# Fitting a helical minibinder to a strand surface of N-acetylglutamate synthase

A surface made of β-strands poses an awkward chemical problem when its oily side chains lie among charged and polar ones. A binder has to cover the hydrophobic groups while leaving their neighbours with water or a suitable partner. Here such a surface, on a bacterial N-acetylglutamate synthase, was paired with an 84-residue minibinder.

Target sequence, possibly a single domain of the enzyme: MKYHHKQFRAVQNTKNGETSTDTVFTYYQHGKILTGDYSGGQILKGHLIGLVDENGQIDMRYHQINTKGELMTGTCFSKPEIMPNGKIRLHEIWEWTSGDRSKGTSILEEL

Starting binder sequence: RLSEASSRRVRAALRELVRSVEGSPEYKSASASGKRKFALMRDYLRELAESRDLAQLRNIFRIFRGLLPPSPGRDEIARILESN

Structure prediction before any mutation:
């Protein structure tokens, strides 16, 4: 799975997450190393780094500043699906490592 | 909503799954990342079963069951969620 220079939009998140349909991610990939930047909705600025396995699954860490000025951090495991149109959908299970340390799921879709 | 009876069955099956996995040689030799992924799935399934959130249990299990090693407990959870 190749993520380099691809953009994604958050299309679902559980209520305890901060992403929304206004949140756009841009991914960069060099070998197994993935990085990304994102913003929109409740998120002023966010950054992630991760490792991509042979099946395109991503084990990542993220940190972000929300519109309340809080620094939020977490972990995320992402599983890719190829949609009928050939674009990538990412199914994510995540956990806050700051705040209430709650868990959730989200879906991103390639733009 | 997951019924109270089905919630008890899911939690029991999950306890058996966890006991089996954490006692296995494969788990004991697994990477820190692999153990963390299992712990995340274990804890989230427990929370969802306790809150009887059938929709999210089905969703996360359908998509992320691969984070759980194959086992009788995993199969039992699948059967319970399919029959509700």
């Amino acid at each position: 799975m190749k993520y380099h220079h691809k953009q994604f939009r958050a299309v679902q998140n559980t209520k305890n997450g901060e992403t929304s349909t206004d949140t756009v991610f841009t991914y960069y990939q060099h070998g197994k190393i993935l990085t990304g930047d994102y913003s929109g909705g409740q998120i002023l600025k966010g950054h992630l780094i991760g490792l991509v396995d042979e099946n395109g699954q991503i084990d990542m860490r993220y940190h972000q500043i929300n519109t309340k000025g809080e620094l939020m951090t977490g972990t995320c495991f992402s599983k890719p699906e190829i949609m009928p149109n050939g674009k990538i959908r990412l199914h994510e299970i995540w956990e806050w490592t700051s705040g209430d340390r709650s868990k959730g799921t989200s879906i991103l879709e390639e733009l | 909503r997951l019924s109270e009876a089905s919630s008890r069955r899911v939690r029991a099956a999950l306890r058996e799954l966890v006991r089996s996995v954490e006692g296995s040689p494969e788990y004991k030799s697994a990477s820190a990342s692999g153990k963390r992924k299992f712990a995340l799935m274990r804890d989230y399934l427990r929370e969802l079963a306790e809150s009887r959130d059938l929709a999210q249990l089905r969703n996360i299990f359908r998509i992320f069951r691969g984070l759980l090693p194959p086992s009788p407990g995993r199969d039992e959870i699948a059967r319970i969620l399919e029959s509700n």

All structures and all gains or losses in binding were computed predictions, and none was checked by experiment.

The starting binder met the target with helices 3 and 4. Each candidate below was made from, and compared with, the parent sequence, meaning the best design up to that point.

## Helices 3 and 4 over target Phe77 and Ile93

The Y44Q candidate scored far below the parent sequence. On binder helix 3, Tyr44 had rested against target Ile93, Lys103 and Gly104, and with glutamine the binder could not be placed reliably. A flexible amide probably could not replace the broad face of the ring.

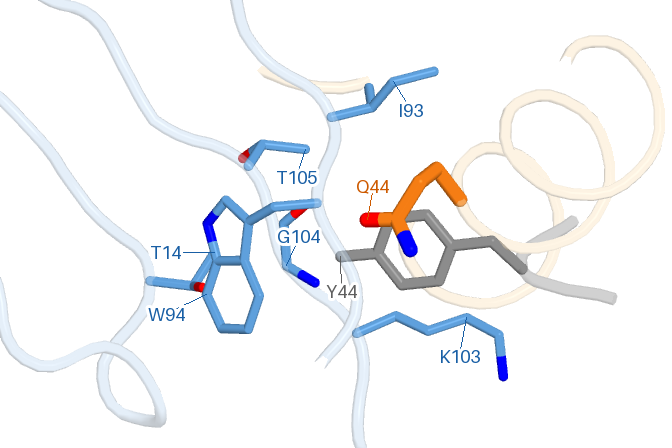
Y44Q, with the old side chain in gray, the new one in orange, and target residues including Ile93, Lys103 and Gly104 in blue. Dashes in these pictures mark polar contacts in a single prediction; the discussion ignores those that don't recur across predictions.

With L67R, predicted affinity decreased sharply. Leu67 of binder helix 4 had lain against target Phe77, whereas the arginine variant had no dependable bound model. The likely cost was putting a strongly hydrated charge where hydrocarbon had covered an aromatic ring.

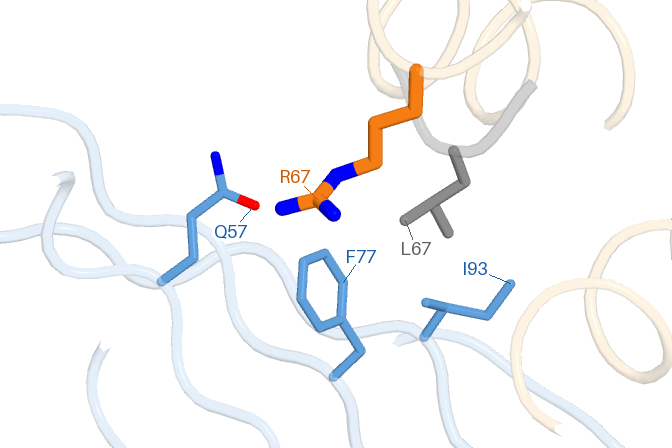
L67R, laid onto the earlier design's pose, near target Gln57, Phe77 and Ile93.

K37H was expected to be a much weaker binder. Lys37 on binder helix 3 had also touched target Phe77, presumably through the methylene groups that give lysine a partly oily character. Histidine may have lacked the reach, although its docking was too uncertain to show this.

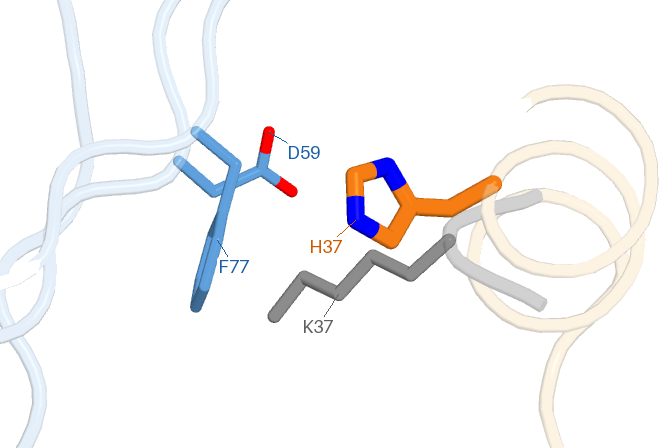
K37H, superimposed on the earlier pose, beside target Asp59 and Phe77.

L40V was far inferior by the score. Leu40 of binder helix 3 had nestled among target Ile93, Glu95 and Lys103, and no convincing complex emerged with valine. Valine is also hydrophobic, but it is shorter and less suited to a helix, and either difference could have mattered.

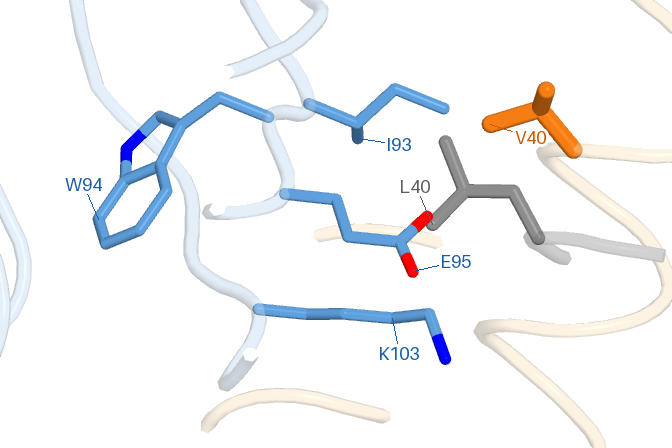
L40V among target Ile93, Trp94, Glu95 and Lys103.

The K37Y edit was expected to hurt binding greatly. The lysine's contact with target Phe77 gave way to an uncertain binding arrangement. Pairing two aromatic rings can look attractive, but a rigid tyrosine probably could not follow the path of the flexible lysine.

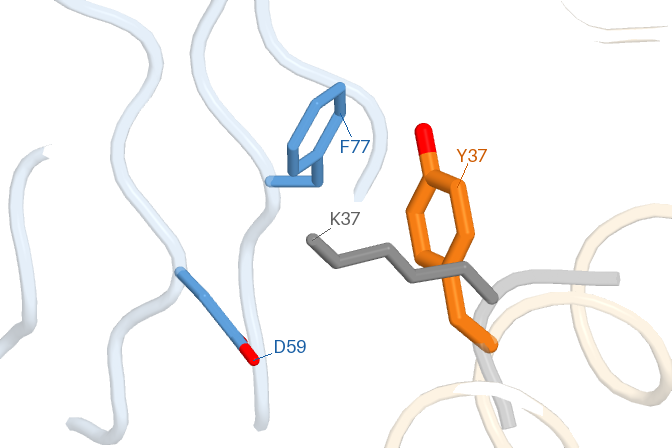
K37Y, overlaid on the earlier pose, with target Asp59 and Phe77.

A candidate combining S24T and Y44Q scored far below the parent sequence, which was still the starting design. Binder Ser24 lay in a loop without lasting target contact, while Tyr44 had covered target Ile93, Lys103 and Gly104. No reliable complex was obtained. Y44Q alone had behaved likewise, so the loop edit offered no evident rescue.

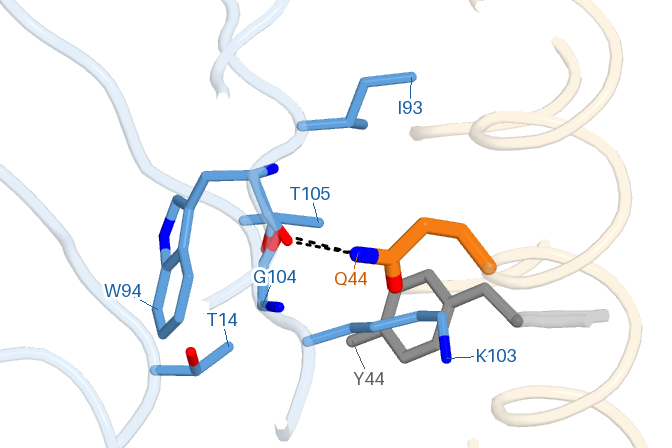
The Y44Q edit of this pair, near target Ile93, Lys103 and Gly104.

## Around target His91, Gly104 and Thr105

With N59Y, predicted affinity increased. Asn59 on binder helix 4 had only grazed target Thr105, but tyrosine lay against Thr105 and Ile107 and formed a hydrogen bond to target His91. The longer side chain seemed to supply both a packing surface and a polar tip, outweighing the lost contact between binder Ile60 and target Ile93. This candidate became the parent sequence.

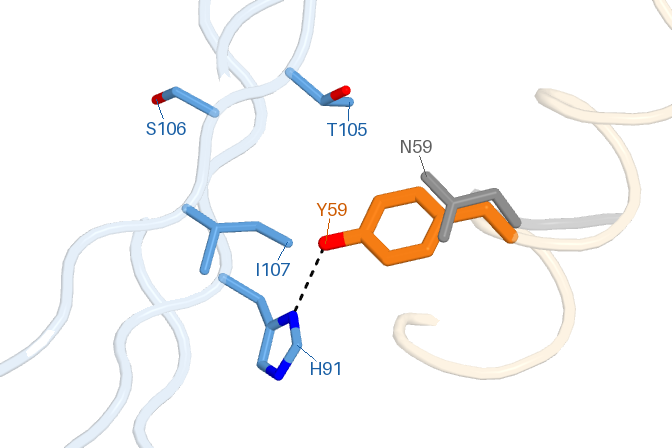
N59Y beside target His91, Thr105 and Ile107.

Y44W was expected to be a much weaker binder than this new parent. Tryptophan kept the tyrosine's contacts with target Lys103 and Gly104 and reached Thr105, but it lost Ile93. Packing against target Lys103 also shifted from binder Glu47 to Asp43. The larger ring apparently sat differently, suggesting that aromatic character was not enough without coverage of the hydrophobic Ile93.

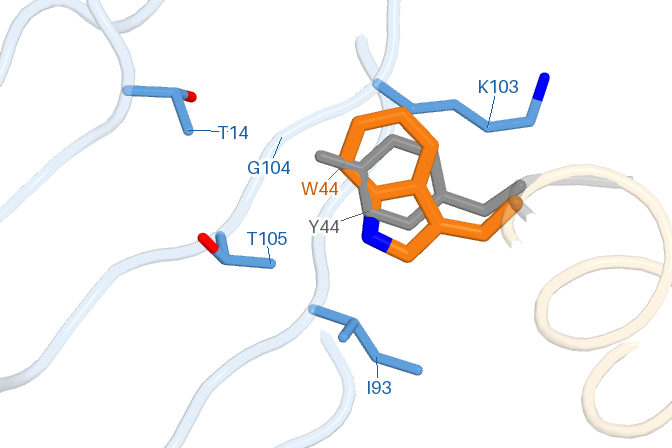
Y44W with target Ile93, Lys103, Gly104 and Thr105.

I60Q scored far below the parent sequence. Ile60 on binder helix 4 had made only glancing contact with target Ile93 and Thr105, yet the glutamine variant could not be docked with confidence. Such light contacts did not explain so large a drop. Perhaps a nonpolar residue here supported the binder's own packing.

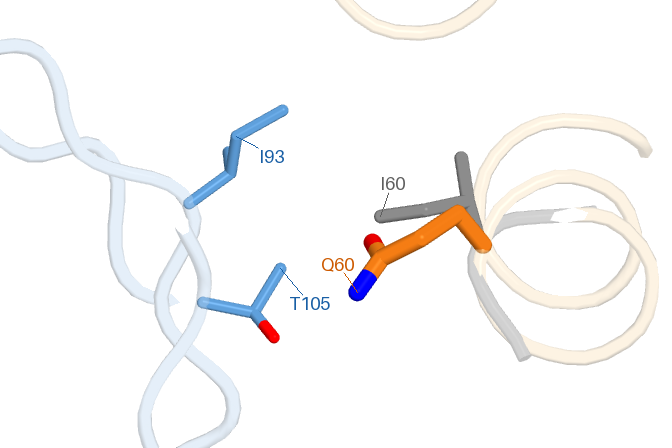
I60Q, placed on the earlier pose, near target Ile93 and Thr105.

## Across the strands, from target Asp59 to Thr105

K37M was superior by the score. Methionine, flexible and unbranched like lysine, kept the contact with target Phe77. Elsewhere, binder Ser33, Arg36 and Phe64 gained packing against target Asp59, Arg61 and Lys79, respectively, while binder Ile63 lost its backbone hydrogen bond to Lys79. The benefit may have come from this wider resettling. Met37 joined Tyr59 in the parent sequence.

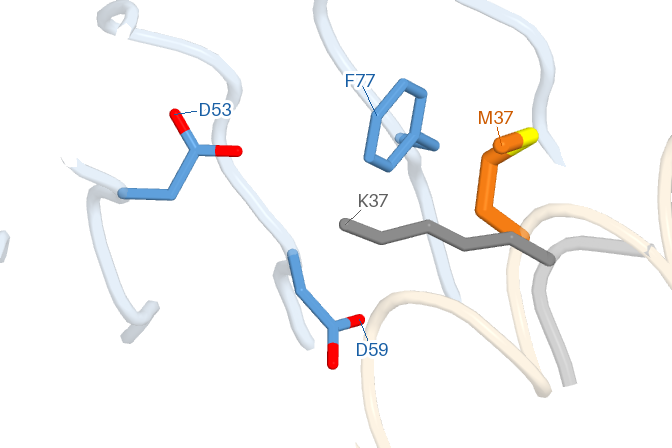
K37M near target Asp53, Asp59 and Phe77.

Together, I60E and L67E decreased predicted affinity steeply. Binder Ile60 had by now settled against target Thr105, and Leu67 against target Phe77, but the double variant had no trustworthy placement. Stripping water from two carboxylates was probably costly, though the loss could not be divided between the edits.

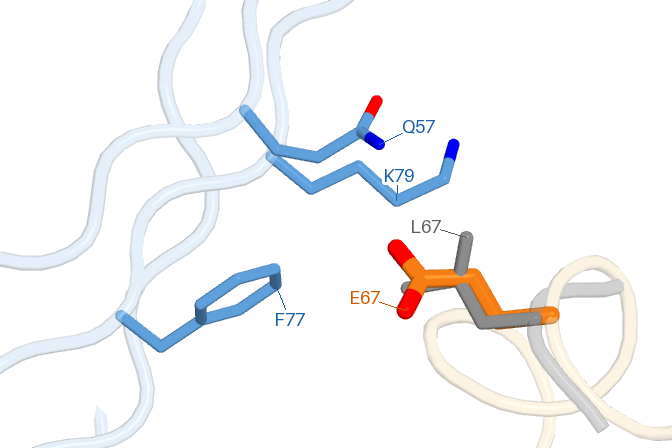
The L67E edit, laid onto the earlier pose, near target Gln57, Phe77 and Lys79.

I60V left predicted affinity essentially unchanged. Where isoleucine had pressed against target Thr105, the smaller valine only brushed Thr105 and Ile93. The position seemed to tolerate losing a carbon as long as it stayed nonpolar. The parent sequence was retained.

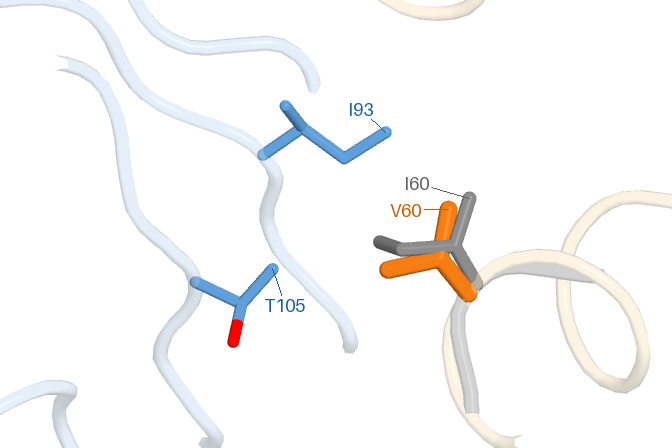
I60V next to target Ile93 and Thr105.

The candidate carrying L40F and A55S was far inferior by the score. Phenylalanine kept the leucine's contacts with target Ile93, Glu95 and Lys103 and added Trp94, while binder Arg36 stopped packing against target Arg61. Position 55 on binder helix 4 had no persistent target contact with either residue. The ring may have crowded the interface, or serine may have weakened the helix, but neither edit was tested alone.

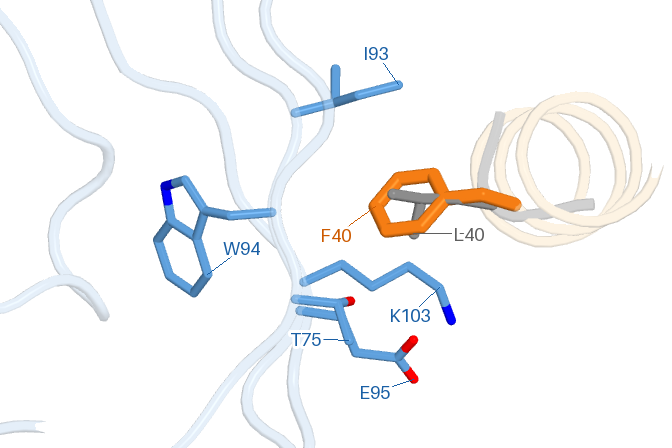
The L40F edit among target Ile93, Trp94, Glu95 and Lys103.

M37K and I60V together were expected to help binding. The restored Lys37 touched target Phe77 as methionine had, and Val60 traded packing against target Thr105 for light contact with Thr105 and Ile93. Binder Asp43 gained contact with target Lys103, and binder Ile63 recovered its backbone hydrogen bond to target Lys79. In exchange, target Asp59 lost its packing with binder Ser33 and its salt bridge with binder Arg36, and binder Tyr59 no longer lay against target Ile107.

These exchanges did not clearly explain the gain. Methionine had outscored lysine alongside Ile60, and valine had been neutral alongside Met37, so the effect of each edit may have depended on the other. The pair was carried into the parent sequence.

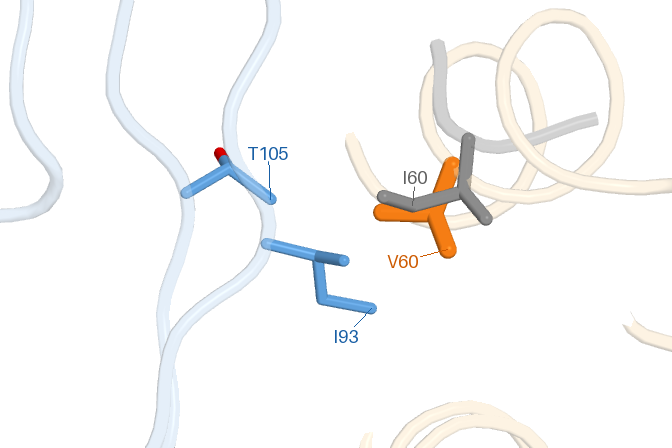
The I60V edit of this pair, with target Ile93 and Thr105.

K37E brought a large decrease in predicted affinity. Lysine had lain against target Phe77, and glutamate left the complex poorly defined. Its shorter hydrocarbon stretch probably covered the ring less well, and nearby target Asp59 may have repelled it. Since neutral methionine had scored well, loss of the positive charge alone was an unlikely cause.

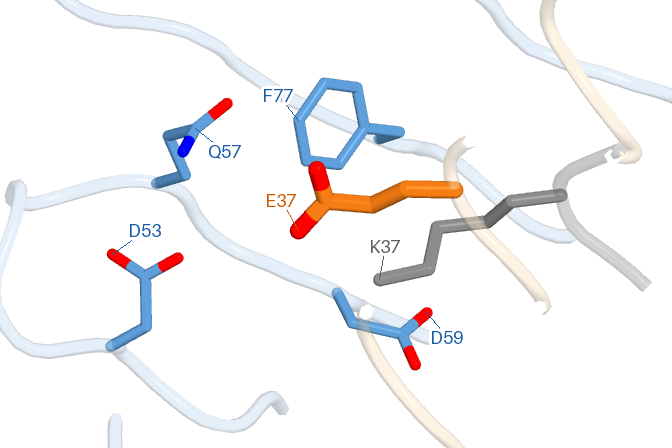
K37E near target Asp53, Gln57, Asp59 and Phe77.

L40M scored below the parent sequence. Of the leucine's target partners, methionine kept Ile93 but lost Glu95 and Lys103. Binder Asp43 and Glu47 also stopped packing against Lys103. The unbranched chain apparently filled this space less well than leucine, so the edit was not kept.

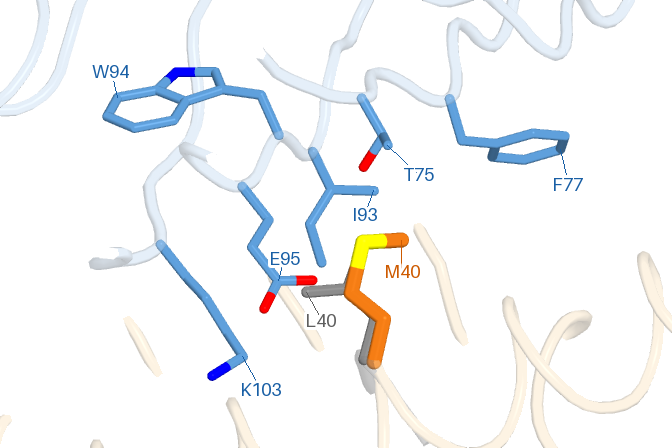
L40M with target Phe77, Ile93, Glu95 and Lys103.

## The whole interface

The best design overall came from the candidate combining M37K and I60V. Because position 37 had returned to lysine, it differed from the start only by N59Y and I60V. It scored far above the starting design, and its interface was predicted with confidence.

Final binder sequence: RLSEASSRRVRAALRELVRSVEGSPEYKSASASGKRKFALMRDYLRELAESRDLAQLRYVFRIFRGLLPPSPGRDEIARILESN

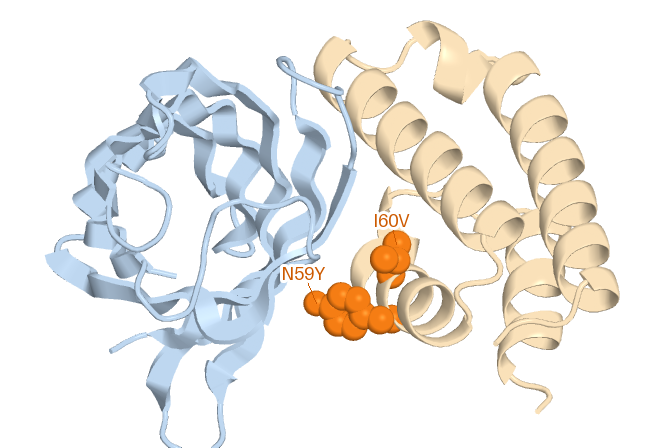
The final complex, with the target in pale blue, the binder in pale orange, and the side chains changed by N59Y and I60V as orange spheres.

The predictions favored a closely fitted hydrophobic cover over target Phe77 and Ile93, built from binder Leu40, Tyr44, Phe64 and Leu67, although Phe64 was never varied. Binder position 37 suited a long, flexible chain, either lysine or methionine, with lysine preferred alongside Val60. Position 59 favored a tyrosine able to reach target His91 and Thr105, and position 60 a compact nonpolar residue. Around these lay polar links that no edit tested directly: binder Ser33 to target Asp59, binder Glu47 to target Lys103, binder Gln56 to target Thr105, and the backbone hydrogen bond between binder Ile63 and target Lys79.

On the binder, the predictions disfavored rings or a negative charge at position 37, polar or charged replacements at 60 and 67, and every tested departure from Leu40 and Tyr44. At those two positions they favored a particular shape, and merely staying hydrophobic or aromatic was not enough.